Side chain by side chain: a minibinder for IS66 TnpB

The target was TnpB, an accessory protein of IS66 family insertion sequences from Pseudomonadota. The site of interest combined largely hydrophobic strands with neighboring helices and loops carrying several charged residues.

Target sequence: MFGPPPGTRVYLACGATDMRKGFDGLAAQVQTVLSQDPYSGAVFCFRGRRGDLLKILVWDGQGLVLVAKRLEKGRFVWPQATGGVVSLTPAMLSMLLEGIDWRMPAWTARPEVVG

Starting binder, 94 residues: GYEYEYRVPIPGGKGQEIVVIIDTPNPGISARTIPIALSLVQKIMRGEMVEHLFEKNPNASEKEKAKIIKKVEKKVEKVLKKLQKKMEKDMAKQ

Predicted starting complex, target first:
């Protein structure tokens, strides 16, 4: 079983993010725009204006980790109309990371404890 | 702080890359950072590879799907081992 520890909070920053921002810029956005603690160990996800770039920011207690993925085709499914932040379950995060529509009813999405 | 960038091609995929950027003031003690980054790369890479192979095999049986997943997990593990060694080497230089 891989992924963040159980109980890890996952947040998506609604809308588009300037994806040229580095760690300090994204951490500042978490604090000032999302009103969340970028150093809490929670996972923060951002999508650019074009919708094809995902960035994930997480503080591990000693450093910031930023992971980016660009889709060759298509766009990440993302909350568009609401500012602020949306909380995801670990299952929804896994669906997002695997390119699945995480907003669909979860009858086919299993907890990650199944090997 | 110190910034490290890794561009990780997704095997057999659509030519996509996963870009890992680690920014830490203390690279010599970033041992927890590397496992977190590897975990995120693993999930993303596995998802893309499985999705691609299932698209090419839309009528795959459950047995065939299990074989695909197993092959993907083996390839992902090899990529992660190489990535881990490179990250550890880079950060030990500081």
């Amino acid at each position: 079983m891989f992924g963040p520890p159980p109980g890890t909070r996952v947040y998506l920053a609604c809308g588009a993010t300037d994806m040229r921002k580095g760690f300090d810029g994204l951490a500042a956005q978490v604090q000032t725009v999302l009103s969340q603690d970028p150093y809490s160990g929670a996972v923060f996800c951002f999508r650019g204006r074009r919708g094809d770039l995902l960035k994930i920011l997480v503080w591990d207690g000693q450093g910031l980790v930023l992971v980016a993925k660009r889709l060759e085709k298509g766009r990440f499914v993302w909350p568009q109309a609401t500012g602020g932040v949306v909380s995801l379950t670990p299952a929804m995060l896994s669906m997002l990371l695997e390119g699945i529509d995480w907003r669909m009813p979860a009858w086919t999405a299993r907890p990650e404890v199944v090997g | 702080g110190y910034e490290y960038e890794y561009r990780v091609p997704i095997p057999g995929g659509k030519g996509q890359e996963i870009v890992v950027i680690i920014d830490t003031p203390n690279p010599g003690i970033s041992a927890r950072t590397i496992p977190i980054a590897l975990s995120l790369v693993q999930k993303i890479m596995r998802g893309e590879m499985v999705e691609h192979l299932f698209e090419k095999n839309p009528n795959a049986s459950e047995k065939e799907k299990a074989k695909i997943i197993k092959k993907v997990e083996k390839k992902v593990e090899k990529v992660l081992k190489k990535l881990q060694k490179k990250m550890e080497k880079d950060m030990a230089k500081q």

All structures and outcomes here were predictions from a structural model, and none was verified by measurement. Each mutant was made from the parent, meaning the best design so far, and every replacement was in the binder.

The starting design could not be placed reliably on the target, so its contacts were unknown. The first mutant, p.Lys43Ile, removed a positive charge from the binder's first helix. The binder bearing it was predicted to perform about like the parent, and its placement stayed uncertain.

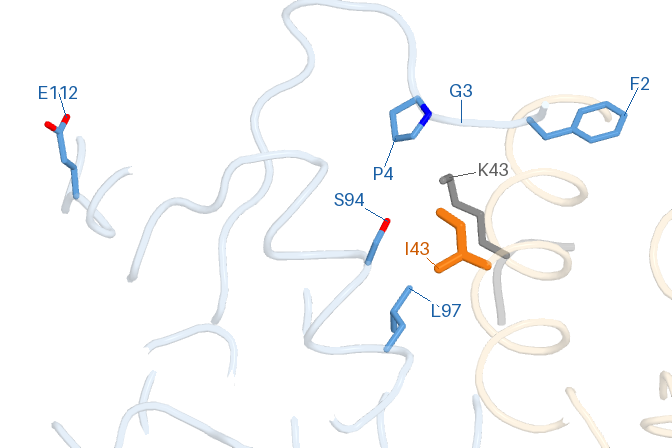
The p.Lys43Ile site, with the old side chain gray, the new one orange, and target residues including Phe2, Ser94 and Leu97 blue. The close-ups each come from a single predicted structure, whose polar contacts are dashed; only those that persist from model to model count as bonds in the text.

One position along, p.Ile44Asp exchanged a hydrophobic side chain for a short acid. Given this replacement, the model expected essentially unaltered binding, again with no clear docking position.

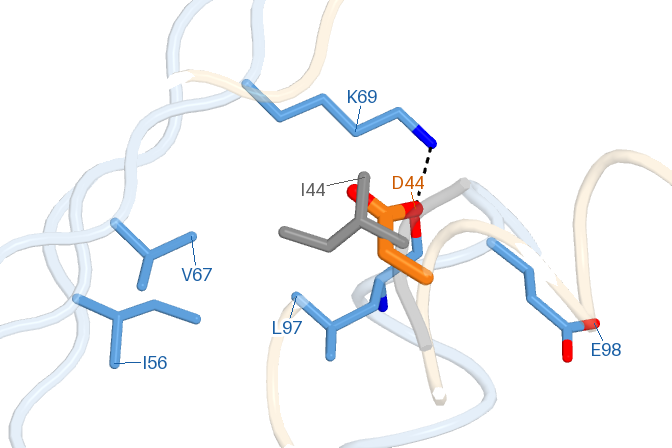
Replacement p.Ile44Asp, with target Ile56, Val67, Lys69 and Leu97.

Next, p.Gln16Met + p.Ile36Glu made a loop greasier and put a charge on the first helix. The pair rendered the binder less potent in the prediction. There were no dependable contacts to explain why.

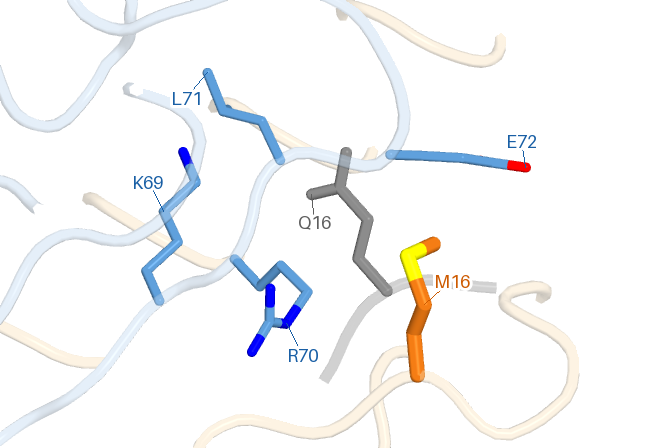
Replacement p.Gln16Met, with target Lys69 through Glu72.

The mutant p.Gly15Glu + p.Glu48Gly added an acid to that loop and removed one from the first helix. Relative to the parent, predicted binding remained about the same, and the complex was still ill-defined.

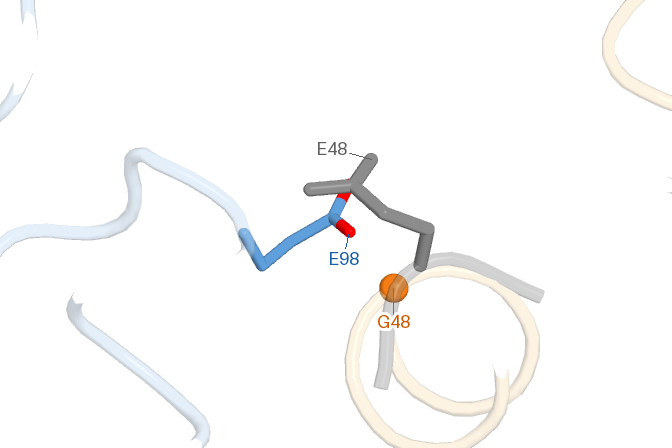
Replacement p.Glu48Gly and target Glu98, with the old binder overlaid on the new pose.

With p.Val19Met + p.Ile44Trp, side chains grew on the second strand and first helix. This variant was expected to keep roughly the parent's affinity, and it found no convincing fit either.

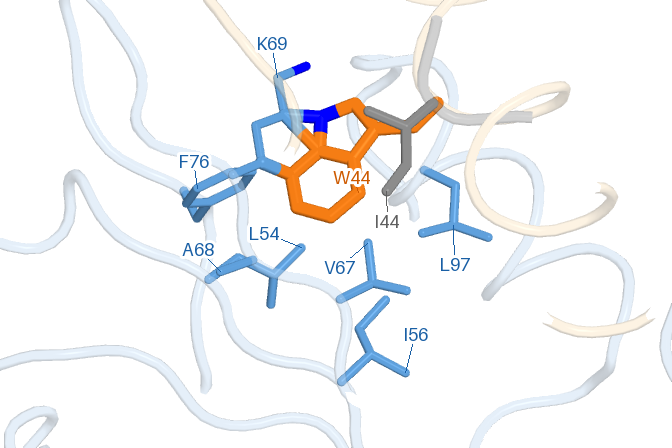
Replacement p.Ile44Trp, with target residues including Lys69, Phe76 and Leu97.

Another pair, p.Ile18Phe + p.Ala37Met, added bulk elsewhere on the same strand and helix. The model reported impaired binding, without a trustworthy structure to suggest a cause. The starting design remained the parent.

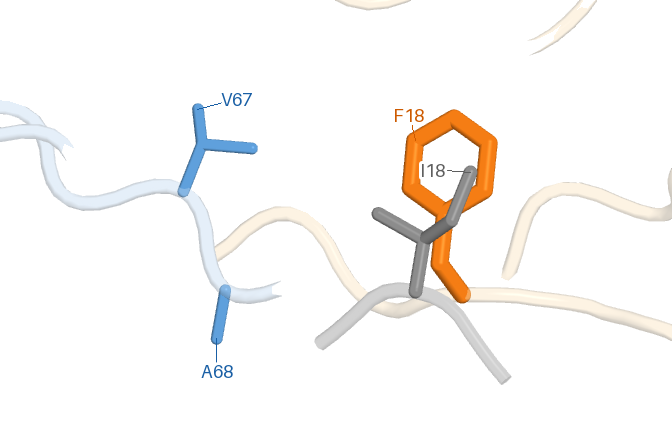
Replacement p.Ile18Phe, with target Val67 and Ala68.

The replacement p.Ile44Leu moved a side-chain branch one carbon away from the helix backbone. The binder bearing it far outperformed the parent in the prediction and became the new parent. The complex was now well defined: binder Leu44 rested against target Lys69 and Leu97 and made a backbone hydrogen bond to that lysine. Leucine suits helices, and since isoleucine, aspartate and tryptophan (tried in a pair) had given no such result, its particular hydrophobic shape probably mattered too.

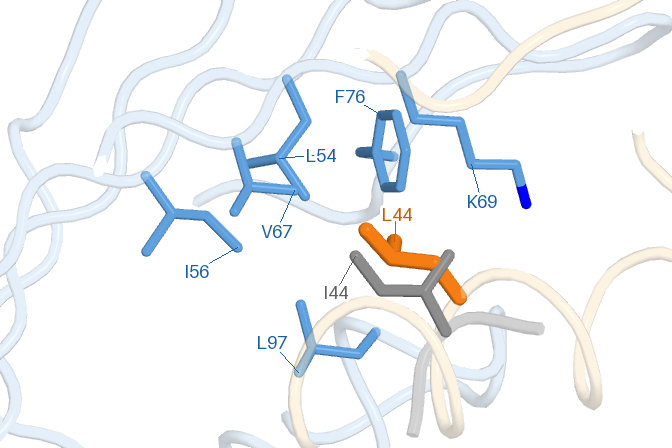
Replacement p.Ile44Leu, with target residues including Lys69, Phe76 and Leu97.

On the second strand, p.Asp23Arg reversed a charge. The aspartate had lain against target Phe23 and shared a backbone hydrogen bond with target Leu64. Given the arginine, the model expected greatly improved binding, and it was carried forward. Binder Arg23 kept both contacts and added a salt bridge to target Asp24, so repulsion between acids had likely become attraction. Among other shifts, binder Leu44 reached target Phe76.

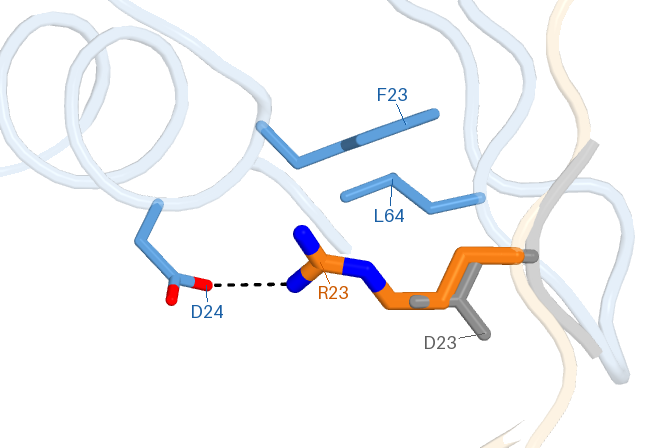
Replacement p.Asp23Arg, with target Phe23, Asp24 and Leu64.

Back on the first helix, p.Lys43His replaced a lysine that touched target Ser94 and Leu97. This left the modelled binder about as potent as before, so the parent stayed. Histidine retained those neighbors and hydrogen-bonded to target Glu98, but an exposed bond competes with water and may have been worth little.

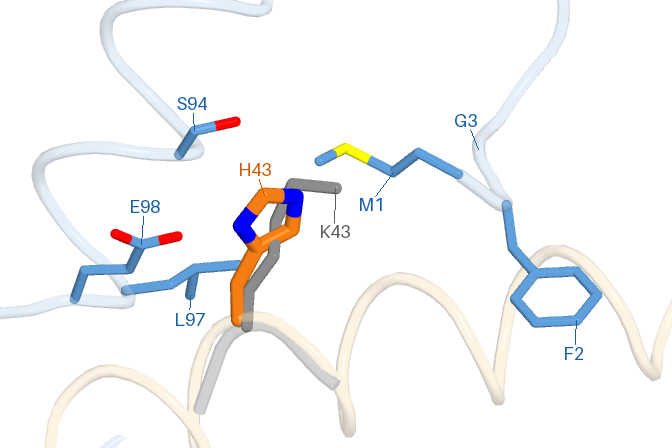
Replacement p.Lys43His, with target residues including Ser94, Leu97 and Glu98.

The mutant p.Val20Trp + p.Pro25His altered a strand valine seated against target Val67 and a loop proline that grazed target Gln62. Relative to the parent, predicted binding deteriorated sharply, and the binder no longer docked reliably. Tryptophan may have crowded the paired strands, or losing proline may have loosened the loop; the two effects were not separated.

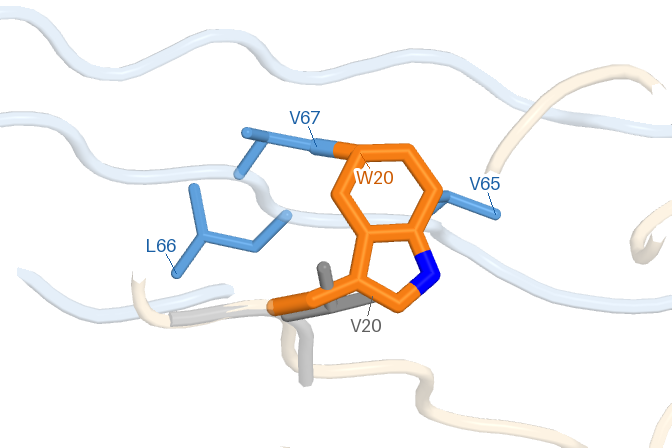
Replacement p.Val20Trp, with target Val65, Leu66 and Val67.

Two loops changed in p.Lys14Pro + p.Gly28Asn. The lysine had leaned on target Glu72, while the glycine had only brushed target Gln62. The variant was predicted to gain affinity and became the parent. Proline hardly reached Glu72, but asparagine made a backbone hydrogen bond to Gln62. Binder Thr24 also bonded to that glutamine, and binder Gln16 engaged target Lys69 and Arg70. Both replacements restrict backbone motion and may have steadied the loops, though neither could be credited alone.

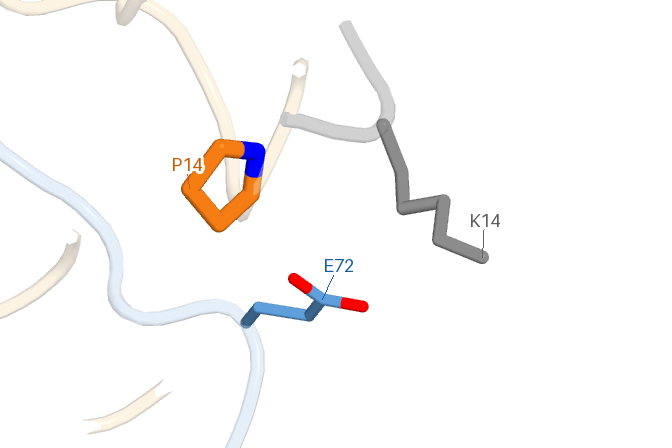
Replacement p.Lys14Pro and target Glu72, with the old binder overlaid on the new pose.

Then p.Leu44Tyr put an aromatic ring where leucine met target Lys69, Phe76 and Leu97. The model reported severely impaired binding, and the defined complex disappeared. Tyrosine was probably too bulky or polar for this spot, in keeping with a narrow preference for leucine's shape.

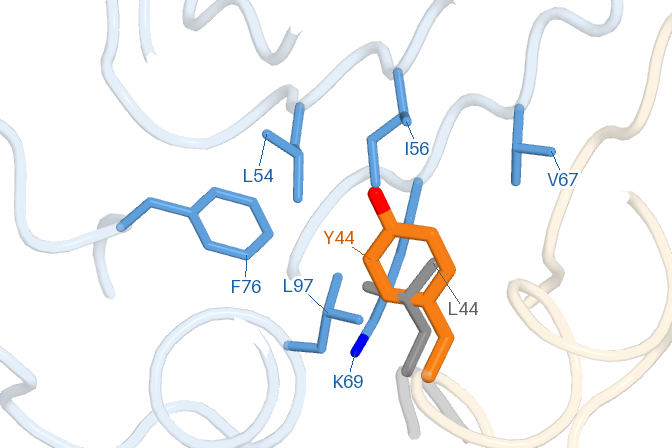
Replacement p.Leu44Tyr, with target residues including Lys69, Phe76 and Leu97.

The pair p.Thr33Ala + p.Ser39Gly trimmed the first helix, where threonine had hydrogen-bonded to target Asp60 and serine had touched target Phe2. The binder bearing both was predicted to outperform the parent and took its place. Alanine sat against Asp60, glycine just skimmed target Phe2 and Gly3, and binder Ile36 gained contact with target Val58. Smaller side chains may have let the helix settle closer, although their individual contributions were unknown.

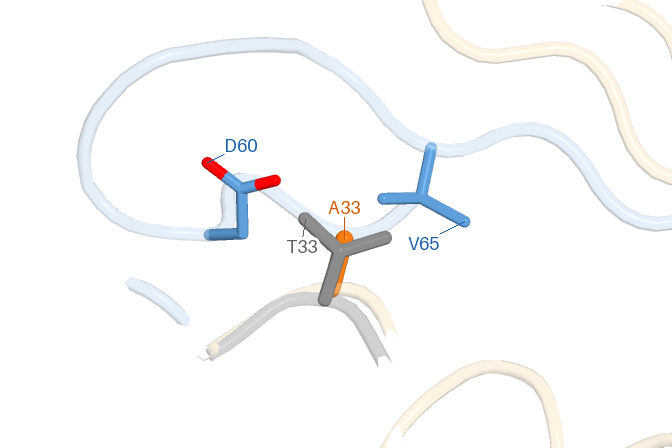
Replacement p.Thr33Ala, with target Asp60 and Val65.

In the loop before that helix, p.Ser30Phe enlarged a residue lying against target Gln62. Given this replacement, the model expected diminished binding. The ring found no lasting partner, and binder Thr24 and Asn26 lost their hydrogen bonds to Gln62. Despite contacts gained elsewhere, the bulk seemed to disturb a useful polar network.

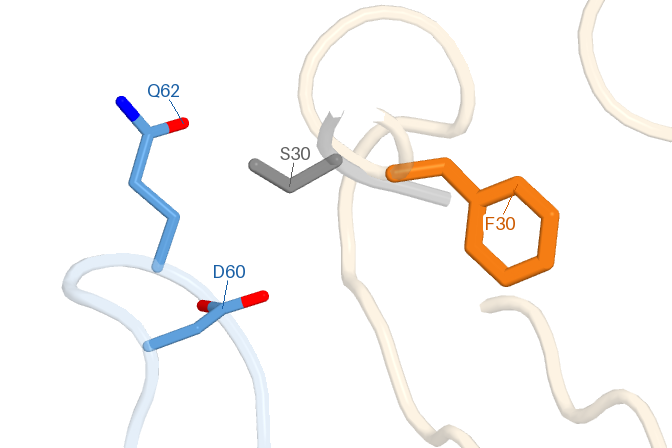
Replacement p.Ser30Phe, with target Asp60 and Gln62.

In p.Ile21Leu + p.Glu48Asp, the strand isoleucine had touched target Phe23 and paired with the backbone of target Leu66. The helix glutamate had formed a salt bridge with target Lys69, touched target Leu71 and bonded to the backbone of target Glu72. The pair made the modelled binder neither clearly more nor less potent and was not kept. Leucine added packing against Leu66, while the shorter acid held the salt bridge but lost Leu71 and Glu72. Binder Gln16 also lost its contacts, so gains and losses may have cancelled.

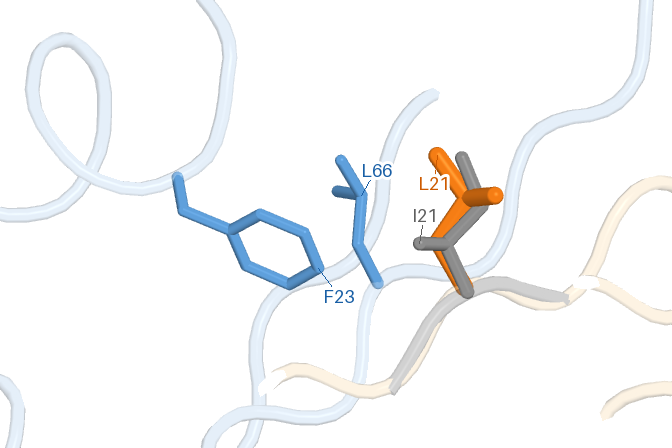
Replacement p.Ile21Leu, with target Phe23 and Leu66.

Farther along the first helix, p.Glu51Arg reversed a charge that had no consistent target contact. Relative to the parent, predicted binding persisted about unchanged, and the parent was retained. Arginine formed a salt bridge with target Glu72, perhaps too exposed to add much.

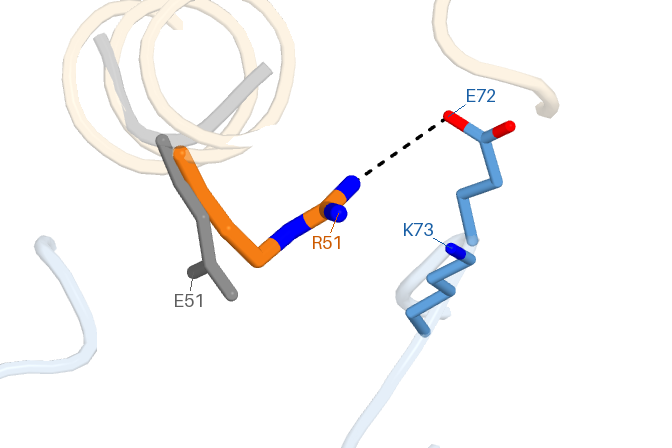
Replacement p.Glu51Arg, with target Glu72 and Lys73.

The best design overall carried p.Lys14Pro + p.Asp23Arg + p.Gly28Asn + p.Thr33Ala + p.Ser39Gly + p.Ile44Leu. It had a confidently modelled interface and was predicted to bind far better than the start.

Final sequence: GYEYEYRVPIPGGPGQEIVVIIRTPNPNISARAIPIALGLVQKLMRGEMVEHLFEKNPNASEKEKAKIIKKVEKKVEKVLKKLQKKMEKDMAKQ

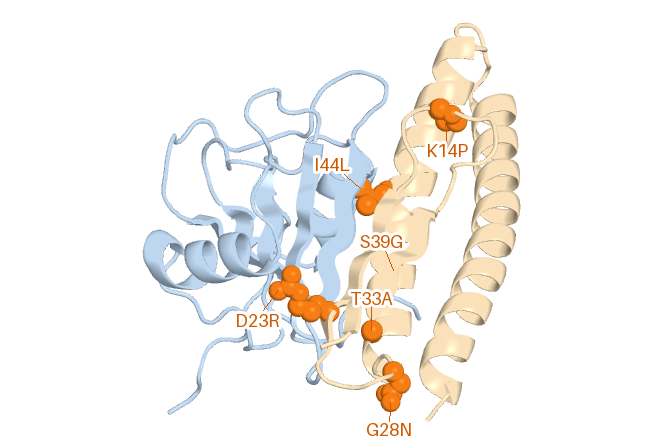
The final complex, with the target pale blue, the binder pale orange and side chains that differ from the start as orange spheres.

The predictions favored a binder that held this target with a strand and a helix. Binder Val19, Ile21 and Arg23 paired their backbones with target Ala68, Leu66 and Leu64, while binder Ile36, Leu40 and Leu44 supplied hydrophobic packing. The clearest preferences were leucine at binder position 44 and arginine at position 23, facing target Asp24. Binder Arg46, Glu48 and Glu55 met opposite charges on target Glu98, Lys69 and Lys73, though an extra salt bridge from position 51 brought no evident benefit.

The model also favored small polar residues around target Gln62 and, as pairs, binder Pro14 with Asn28 and Ala33 with Gly39. It argued against an acid at binder position 23, aromatic rings at 30 or 44, and tryptophan at 20 combined with histidine at 25.